Side-chain chemistry of a minibinder against ribosomal protein bL25

The site on the large ribosomal subunit protein bL25, from the Bacteroidota/Chlorobiota group, poses a mixed chemical problem. A binder must pair with an exposed strand edge, accommodate an acidic loop beside aromatic side chains, and meet a tail rich in alanine, proline and glutamate. Every judgement of binding here, like every structure, comes from computation rather than experiment.

The target sequence is MSEITLNAAIRKNLGKRAKRLRTTGTVPGIYYGHGQTNIPVEMGELTLQPLYRTTATHVINLKLDDGSSHKCILRDVQFDPVTEKPLHFDLFGLNENEELILEIPVTVHGASKGVKDGGILQHILHKVRVSCLPKYIPDHIEVNVETLEINKSIHISDLIIPNVTILENEHSAVVAVVPPTILKEATPEVVAAEATVAEPEVIGKGKKPEEGTEGAPAEVKK

The starting minibinder, of 64 residues, is DPYLYFPGAQTYLFYKDGRLYIMYATRSRRLAYRIERRMYRFRGMPVERMFRRGDWYFVIFLRN

This is the structural model for those sequences.
């Protein structure tokens, strides 16, 4: 578990002024929690960056300009679909004596034996719902795939996280390695299998592999 | 961690020439370009290959 101390200001002007804040490098947000005390806040974009540029979960010691301190987690960040800049963030307050439900990211560790043998690793479940006390919140769930062979999977039941209750179906696969020989359709699995093979076949000039498209337009533009 | 999660895309890892690659597959052209932008912006990873095949768009990165 990692902990970060961050400073934020309590927002006094809501609504339309949020757009103006973003032009000065400040991102509006909201703090809420079990006490249901909604505090509109604002934070510098650079201060917020480490929280959303990582996959790790961070417990935040939020210090507000009124002198109060709150432990929280980053629940959500809304991004502009064009600029990819943060528009708004949500902080969820923690009560150290109460369990909370959150999603913990799954990371794959190691070089899979099955993948080295030409298999394709599929990362099926990227986030795992858990219930735990704040002090036991893990940064991430690291799944070691070094011994994972072709046609094998790691399931939720294979994950052991001390003091954390996993709320996913225990039979659900988290990662799997599939055989490289499934080559029937243009599916992602087929494309991945083709990518594991040396493929510098000489492709004839001007050929469309299958002229099945009438849209094989001969209009050549320079 | 080295790669991001994109809801609406499937994530695969494979080796080629001793290098580990990450491939995202999606039916959404818009999501494919967003994957390219976010992986570059948030991970500094330029796309290695990006192409369409059938109804799918593929975005491949070299994992460091």
């Amino acid at each position: 578990m990692s902990e970060i101390t961050l400073n934020a200001a309590i927002r006094k002007n809501l609504g339309k002024r949020a757009k103006r804040l973003r032009t000065t490098g400040t991102v509006p947000g909201i703090y809420y929690g079990h006490g249901q005390t909604n505090i509109p806040v604002e934070m510098g974009e650079l201060t917020l960056q480490p929280l959303y540029r990582t996959t790790a979960t961070h417990v935040i010691n939020l210090k507000l300009d009124d002198g109060s301190s709150h432990k929280c987690i980053l629940r959500d960040v809304q991004f502009d679909p064009v600029t990819e800049k943060p528009l708004h963030f949500d902080l969820f307050g923690l009560n150290e004596n109460e369990e909370l439900i959150l999603e913990i990211p799954v990371t794959v560790h190691g070089a899979s034996k099955g993948v080295k043998d030409g298999g394709i690793l599929q990362h099926i479940l990227h986030k795992v719902r858990v219930s735990c006390l704040p002090k036991y919140i893990p940064d991430h769930i690291e799944v070691n795939v070094e011994t994972l062979e072709i046609n094998k999977s790691i399931h939720i039941s294979d994950l052991i996280i001390p003091n954390v209750t996993i709320l996913e179906n225990e039979h659900s696969a988290v990662v799997a390695v599939v055989p490289p020989t499934i080559l029937k359709e243009a599916t992602p699995e087929v494309v991945a299998a083709e990518a594991t093979v040396a493929e510098p076949e000489v492709i004839g000039k001007g050929k469309k592999p299958e002229e099945g498209t009438e849209g094989a337009p001969a209009e050549v533009k320079k | 961690d080295p790669y991001l999660y994109f809801p609406g895309a499937q994530t695969y890892l494979f080796y080629k020439d001793g290098r580990l690659y990450i491939m995202y597959a999606t039916r959404s052209r818009r999501l494919a370009y967003r994957i390219e932008r976010r992986m570059y912006r948030f991970r500094g990873m330029p796309v290695e290959r990006m192409f369409r095949r059938g109804d799918w768009y593929f975005v491949i990165f070299l994992r460091n």

At the outset, binder Thr11 and Leu13 pair through their backbones with target His123 and Leu121. The binder's helix presents arginines to target Glu84 and sets Phe42 against target Tyr52, Arg53 and Phe79, while its sheet meets the tail. Each mutant carries swaps in the binder and is compared with the working design, the best so far.

The predicted outcome of Arg37→Tyr with Arg43→Asp, both in the helix, is a loss of binding. Arg37 makes a salt bridge with target Glu84 and a hydrogen bond to the backbone of target Pro81, whereas tyrosine merely rests against Glu84. Asp43 replaces a hydrogen bond to the backbone of target Arg53 with a salt bridge to that residue. The new charge pair may not repay the lost bonds, but the swaps cannot be judged separately.

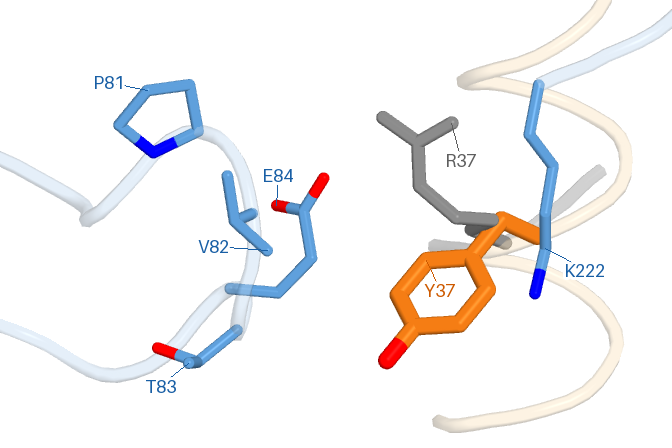
Arg37→Tyr is shown near target Pro81 and Glu84, with the old side chain gray, the new one orange and target residues blue. Each close-up shows one of several predicted models, with close polar atoms joined by dashes; a bond that most other predictions lack is treated as absent in the text.

In silico, Lys16→Asn in the first strand should not appreciably alter affinity. Lysine grazes Ala195 and Ala198 of the target's tail, and asparagine, in a shifted pose, grazes Pro188 and Glu189. Binder Phe14 gains contacts while Tyr12 loses some, perhaps an even exchange. The swap is not kept.

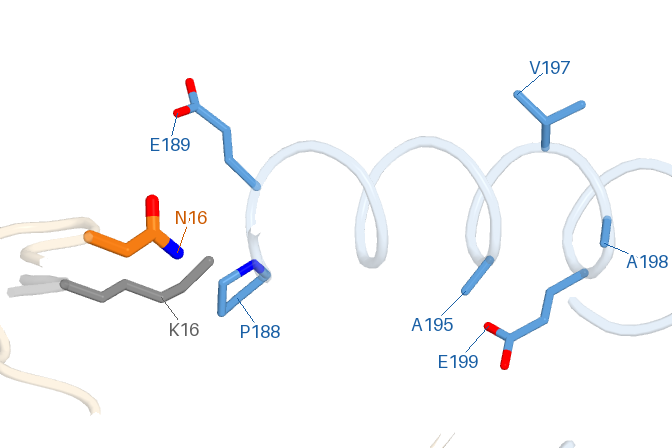
Lys16→Asn is shown with target Pro188, Glu189, Ala195 and Ala198.

The mutant combining Leu13→Ser and Arg53→Val is set against the working design, and its computed binding is inferior. Serine keeps the backbone pairing with target Leu121 and adds a hydrogen bond to target His123, but gives up leucine's nonpolar contact with Leu121. In the binder's third strand, valine loses the arginine's contact with target Ala186 and its salt bridge to Glu194. Either loss could be responsible.

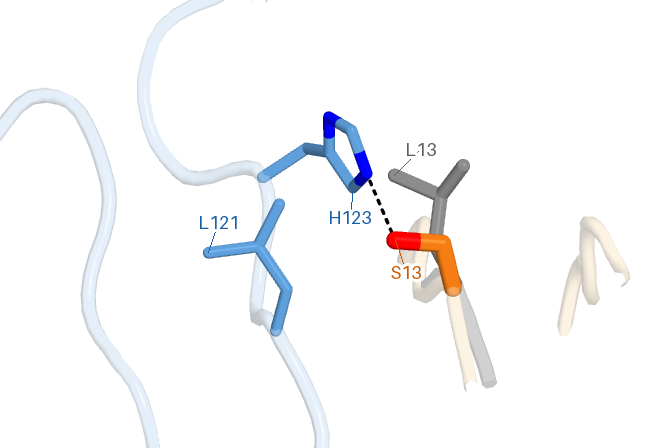
Leu13→Ser is shown with target Leu121 and His123.

Under the helix swap Arg34→Leu, interaction with the target is expected to be essentially unaffected. The salt bridge to target Glu84 gives way to simple contact, and as the pose adjusts, binder Arg41 forms a bridge of its own to that glutamate. A neighbouring arginine thus seems able to stand in.

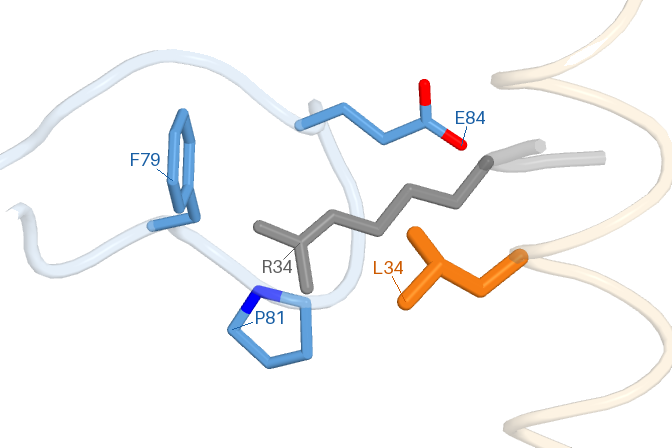
Arg34→Leu is shown with target Phe79, Pro81 and Glu84.

For Arg34→Lys, modelled binding holds. Lysine preserves the charge but makes no lasting contact with the target, so the bridge to Glu84 again disappears without evident cost. Both mutants suggest that this bridge is dispensable, and neither is carried forward.

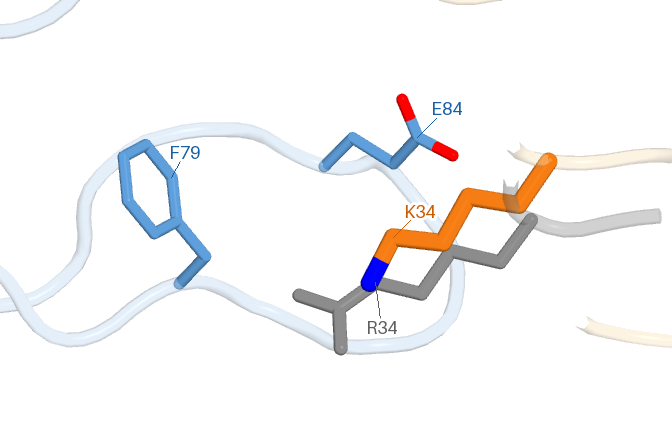
Arg34→Lys is shown with target Phe79 and Glu84.

One helical turn along, Arg38→Ile is predicted to leave the binder holding about as tightly. Isoleucine still touches target Glu84, but lacks the salt bridge and the contact with target Phe79. Binder Arg37 also loses its hydrogen bond to target Pro81 while keeping its bridge to Glu84, which may satisfy the carboxylate well enough.

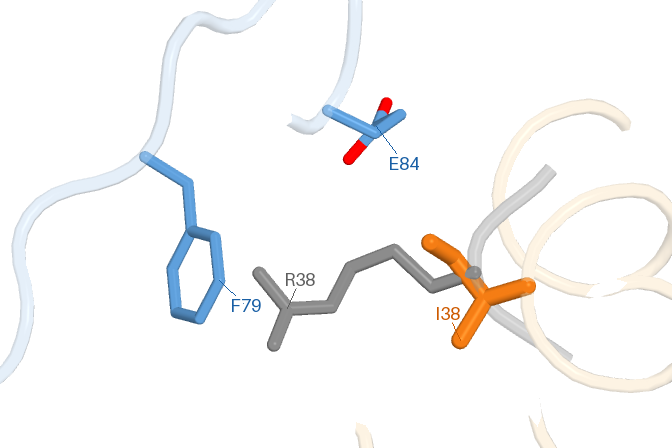
Arg38→Ile is shown with target Phe79 and Glu84.

The computed outcome of Lys16→Trp with Arg53→Ile is weaker binding. Beforehand, binder Lys16 only skims the tail, while binder Arg53 touches target Ala186 and pairs with Glu194. Isoleucine cannot form that charge pair, but the mutant cannot be placed reliably on the target, so its contacts offer no explanation. The starting sequence remains the working design.

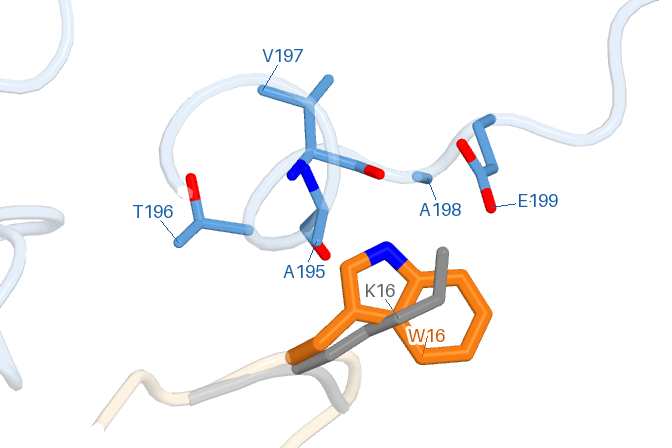
Lys16→Trp is laid onto the earlier design's pose, beside target Ala195 to Glu199.

In silico, Arg41→Ile in the helix should raise affinity. Isoleucine gives up the arginine's hydrogen bond to the backbone of target Thr83, but keeps the main-chain bond to target Arg53 and the contact with Glu84. A compact nonpolar group may cover this spot with less cost in desolvation and less repulsion from nearby arginines. This mutant becomes the working design.

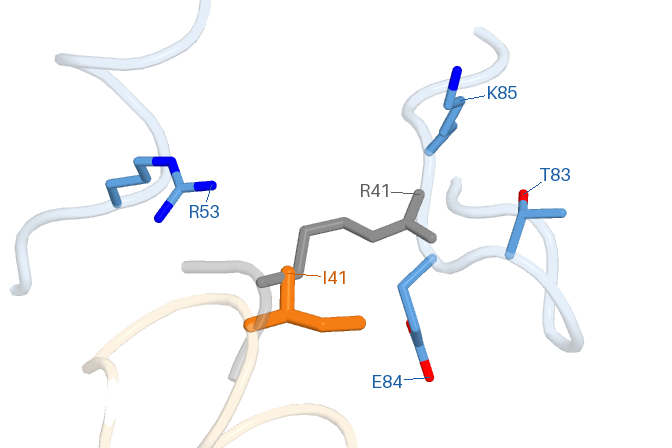
Arg41→Ile is shown with target Arg53, Thr83 and Glu84.

Set against this new working design, Phe42→Gln is inferior in predicted binding. The phenyl ring nestles against target Tyr52, Arg53 and Phe79, whereas glutamine makes only glancing contacts. The pose moves, and binder Arg34 loses its bridge to target Glu84. A flexible polar amide is probably a poor replacement for a broad ring on this partly aromatic patch.

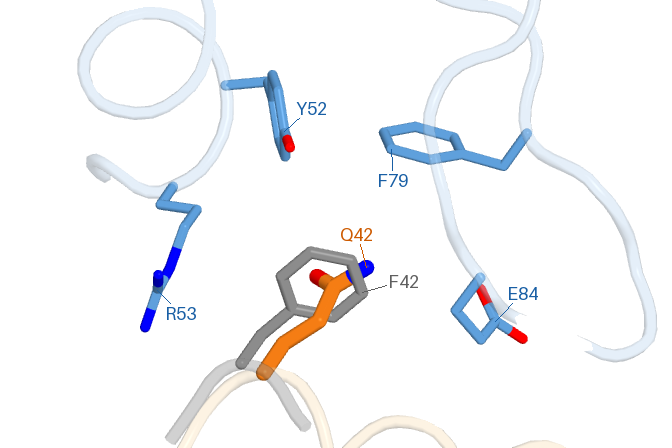
Phe42→Gln is shown with target Tyr52, Arg53, Phe79 and Glu84.

With Gln10→Asn and Phe58→Tyr together, interaction is expected to be favoured. In the first strand, the shorter Asn10 relinquishes faint contacts with target Gln122 and Pro188. In the fourth, the ring at position 58 moves from target Pro188 and Val191 to Ala186, while binder Tyr12 lets go of the tail. These contacts do not clearly explain the gain, and neither swap can take sole credit. Both are carried forward.

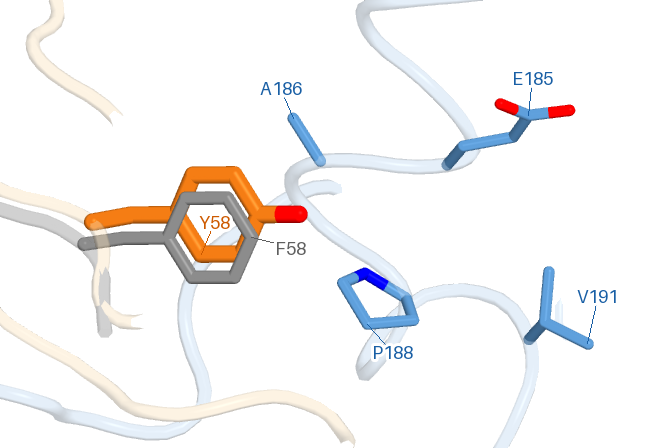
Phe58→Tyr is shown with target Ala186, Pro188 and Val191.

For Arg37→Val, modelled binding worsens. The arginine reaches target Glu84 and the backbone of Pro81, but valine finds no stable partner. Being short, uncharged and without a side-chain donor, it can reproduce neither interaction, which probably accounts for the loss.

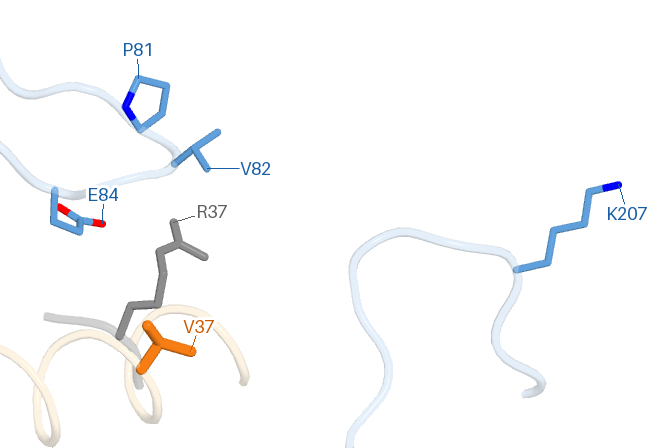
Arg37→Val is shown with target Pro81, Val82, Glu84 and Lys207.

Glu36→Met is predicted to leave binding about as tight as before. Neither side chain at this helix position engages the target consistently. The altered pose brings binder Phe42 against target Phe79 and binder Arg53 to the backbone of target Glu185, without net benefit, and the swap is set aside.

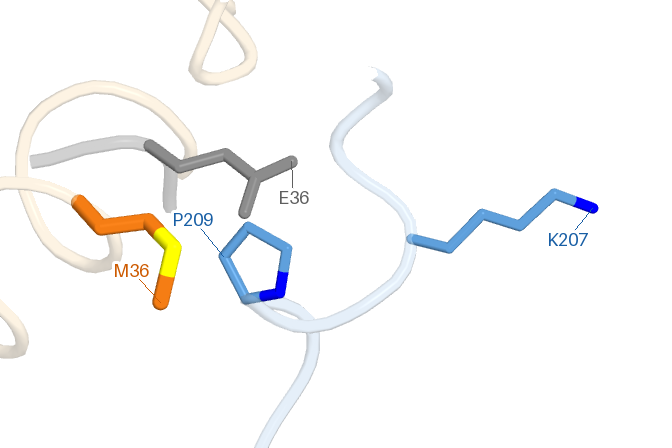
Glu36→Met is shown with target Lys207 and Pro209.

The predicted outcome of Pro2→Asp, in the binder's N-terminal loop, is a gain in binding. Proline only brushes target Thr55 and aspartate has no persistent partner, so direct contacts do not explain the result. Added backbone freedom or negative charge might favour the shifted pose. The swap joins the working design.

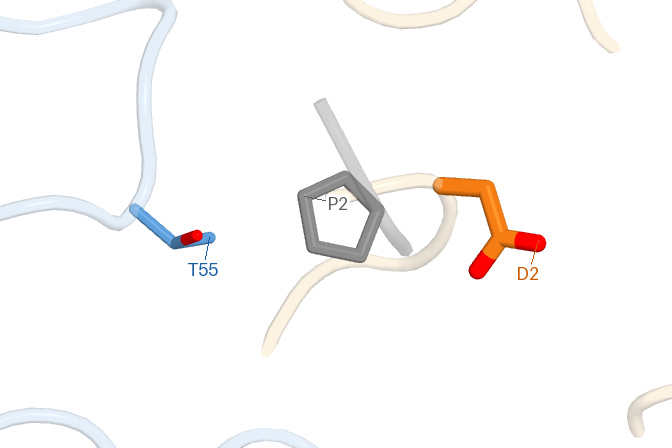
Pro2→Asp is shown with target Thr55.

In silico, Phe14→Leu in the first strand should leave affinity much the same. The ring, which by now lies against target Val190, is replaced by a side chain in light contact with target Val115 and Ile120. A smaller hydrophobic group seems sufficient, though the working design keeps phenylalanine.

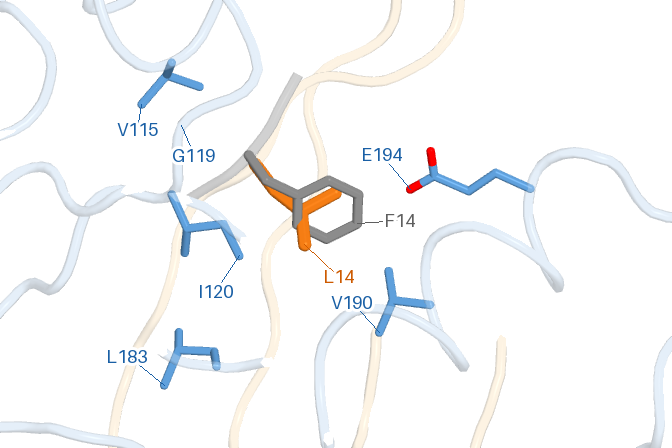
Phe14→Leu is shown with target Val115, Ile120 and Val190.

Arg37→Val is set against the working design again, now with Asp2 present, and its computed binding is far inferior. This time valine does touch target Glu84, and binder Tyr33 meets target Ile203, but the salt bridge and the hydrogen bond to target Pro81 are again absent. Mere contact with the glutamate appears to be no substitute for charge pairing at this position.

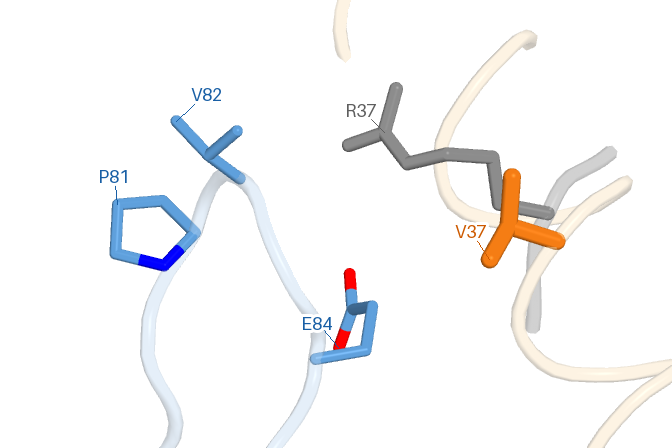
Arg37→Val is shown with target Pro81, Val82 and Glu84.

Under Arg27→Lys, interaction is expected to be largely unaffected. The swap conserves charge in a loop where neither residue holds on to the target. A salt bridge appears between binder Arg49 and target Glu189 as the pose moves, but brings no clear advantage, and the swap is not kept.

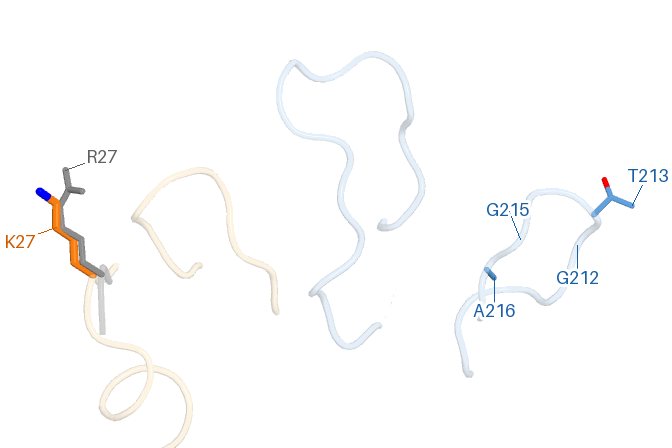
Arg27→Lys is shown with target Gly212, Thr213, Gly215 and Ala216.

The best design overall carries Pro2→Asp, Gln10→Asn, Arg41→Ile and Phe58→Tyr. Its predicted binding is far better than that of the start, and its interface is modelled with confidence.

Its sequence is DDYLYFPGANTYLFYKDGRLYIMYATRSRRLAYRIERRMYIFRGMPVERMFRRGDWYYVIFLRN

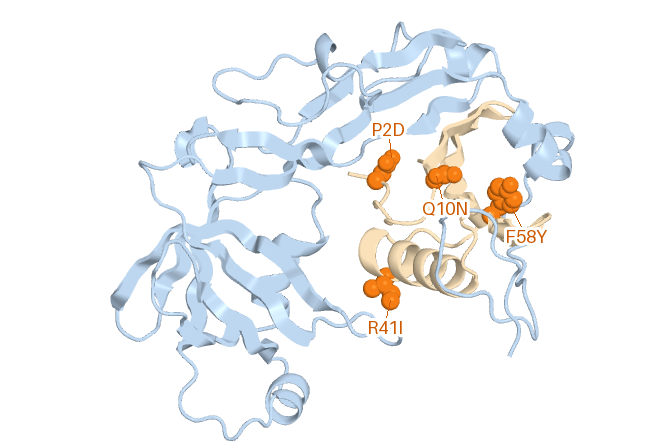
The final complex is shown with the target pale blue, the binder pale orange and the side chains that differ from the start as orange spheres.

The predictions favour a binder that pairs its first strand with target Leu121 and His123 and lays its helix across the region around target Glu84. On that helix, the clearest preferences are for arginine at position 37, long and charged enough to bridge to the glutamate, and phenylalanine at 42, against target Tyr52, Arg53 and Phe79. Valine at the former and glutamine at the latter are best avoided. More arginine is not always better, since position 41 prefers isoleucine, and positions 34 and 38 each tolerate an aliphatic residue when changed singly in the starting design.

Elsewhere, the predictions favour keeping binder Leu13 and Arg53 and adopting Asn10 together with Tyr58, although this evidence comes only from paired swaps. They also prefer aspartate to proline at position 2, for reasons the contacts leave open. Binder positions 14, 16, 27 and 36 tolerate the single swaps tried, and a new contact with the target's tail, whose partners change from pose to pose, is by itself no sign of tighter predicted binding.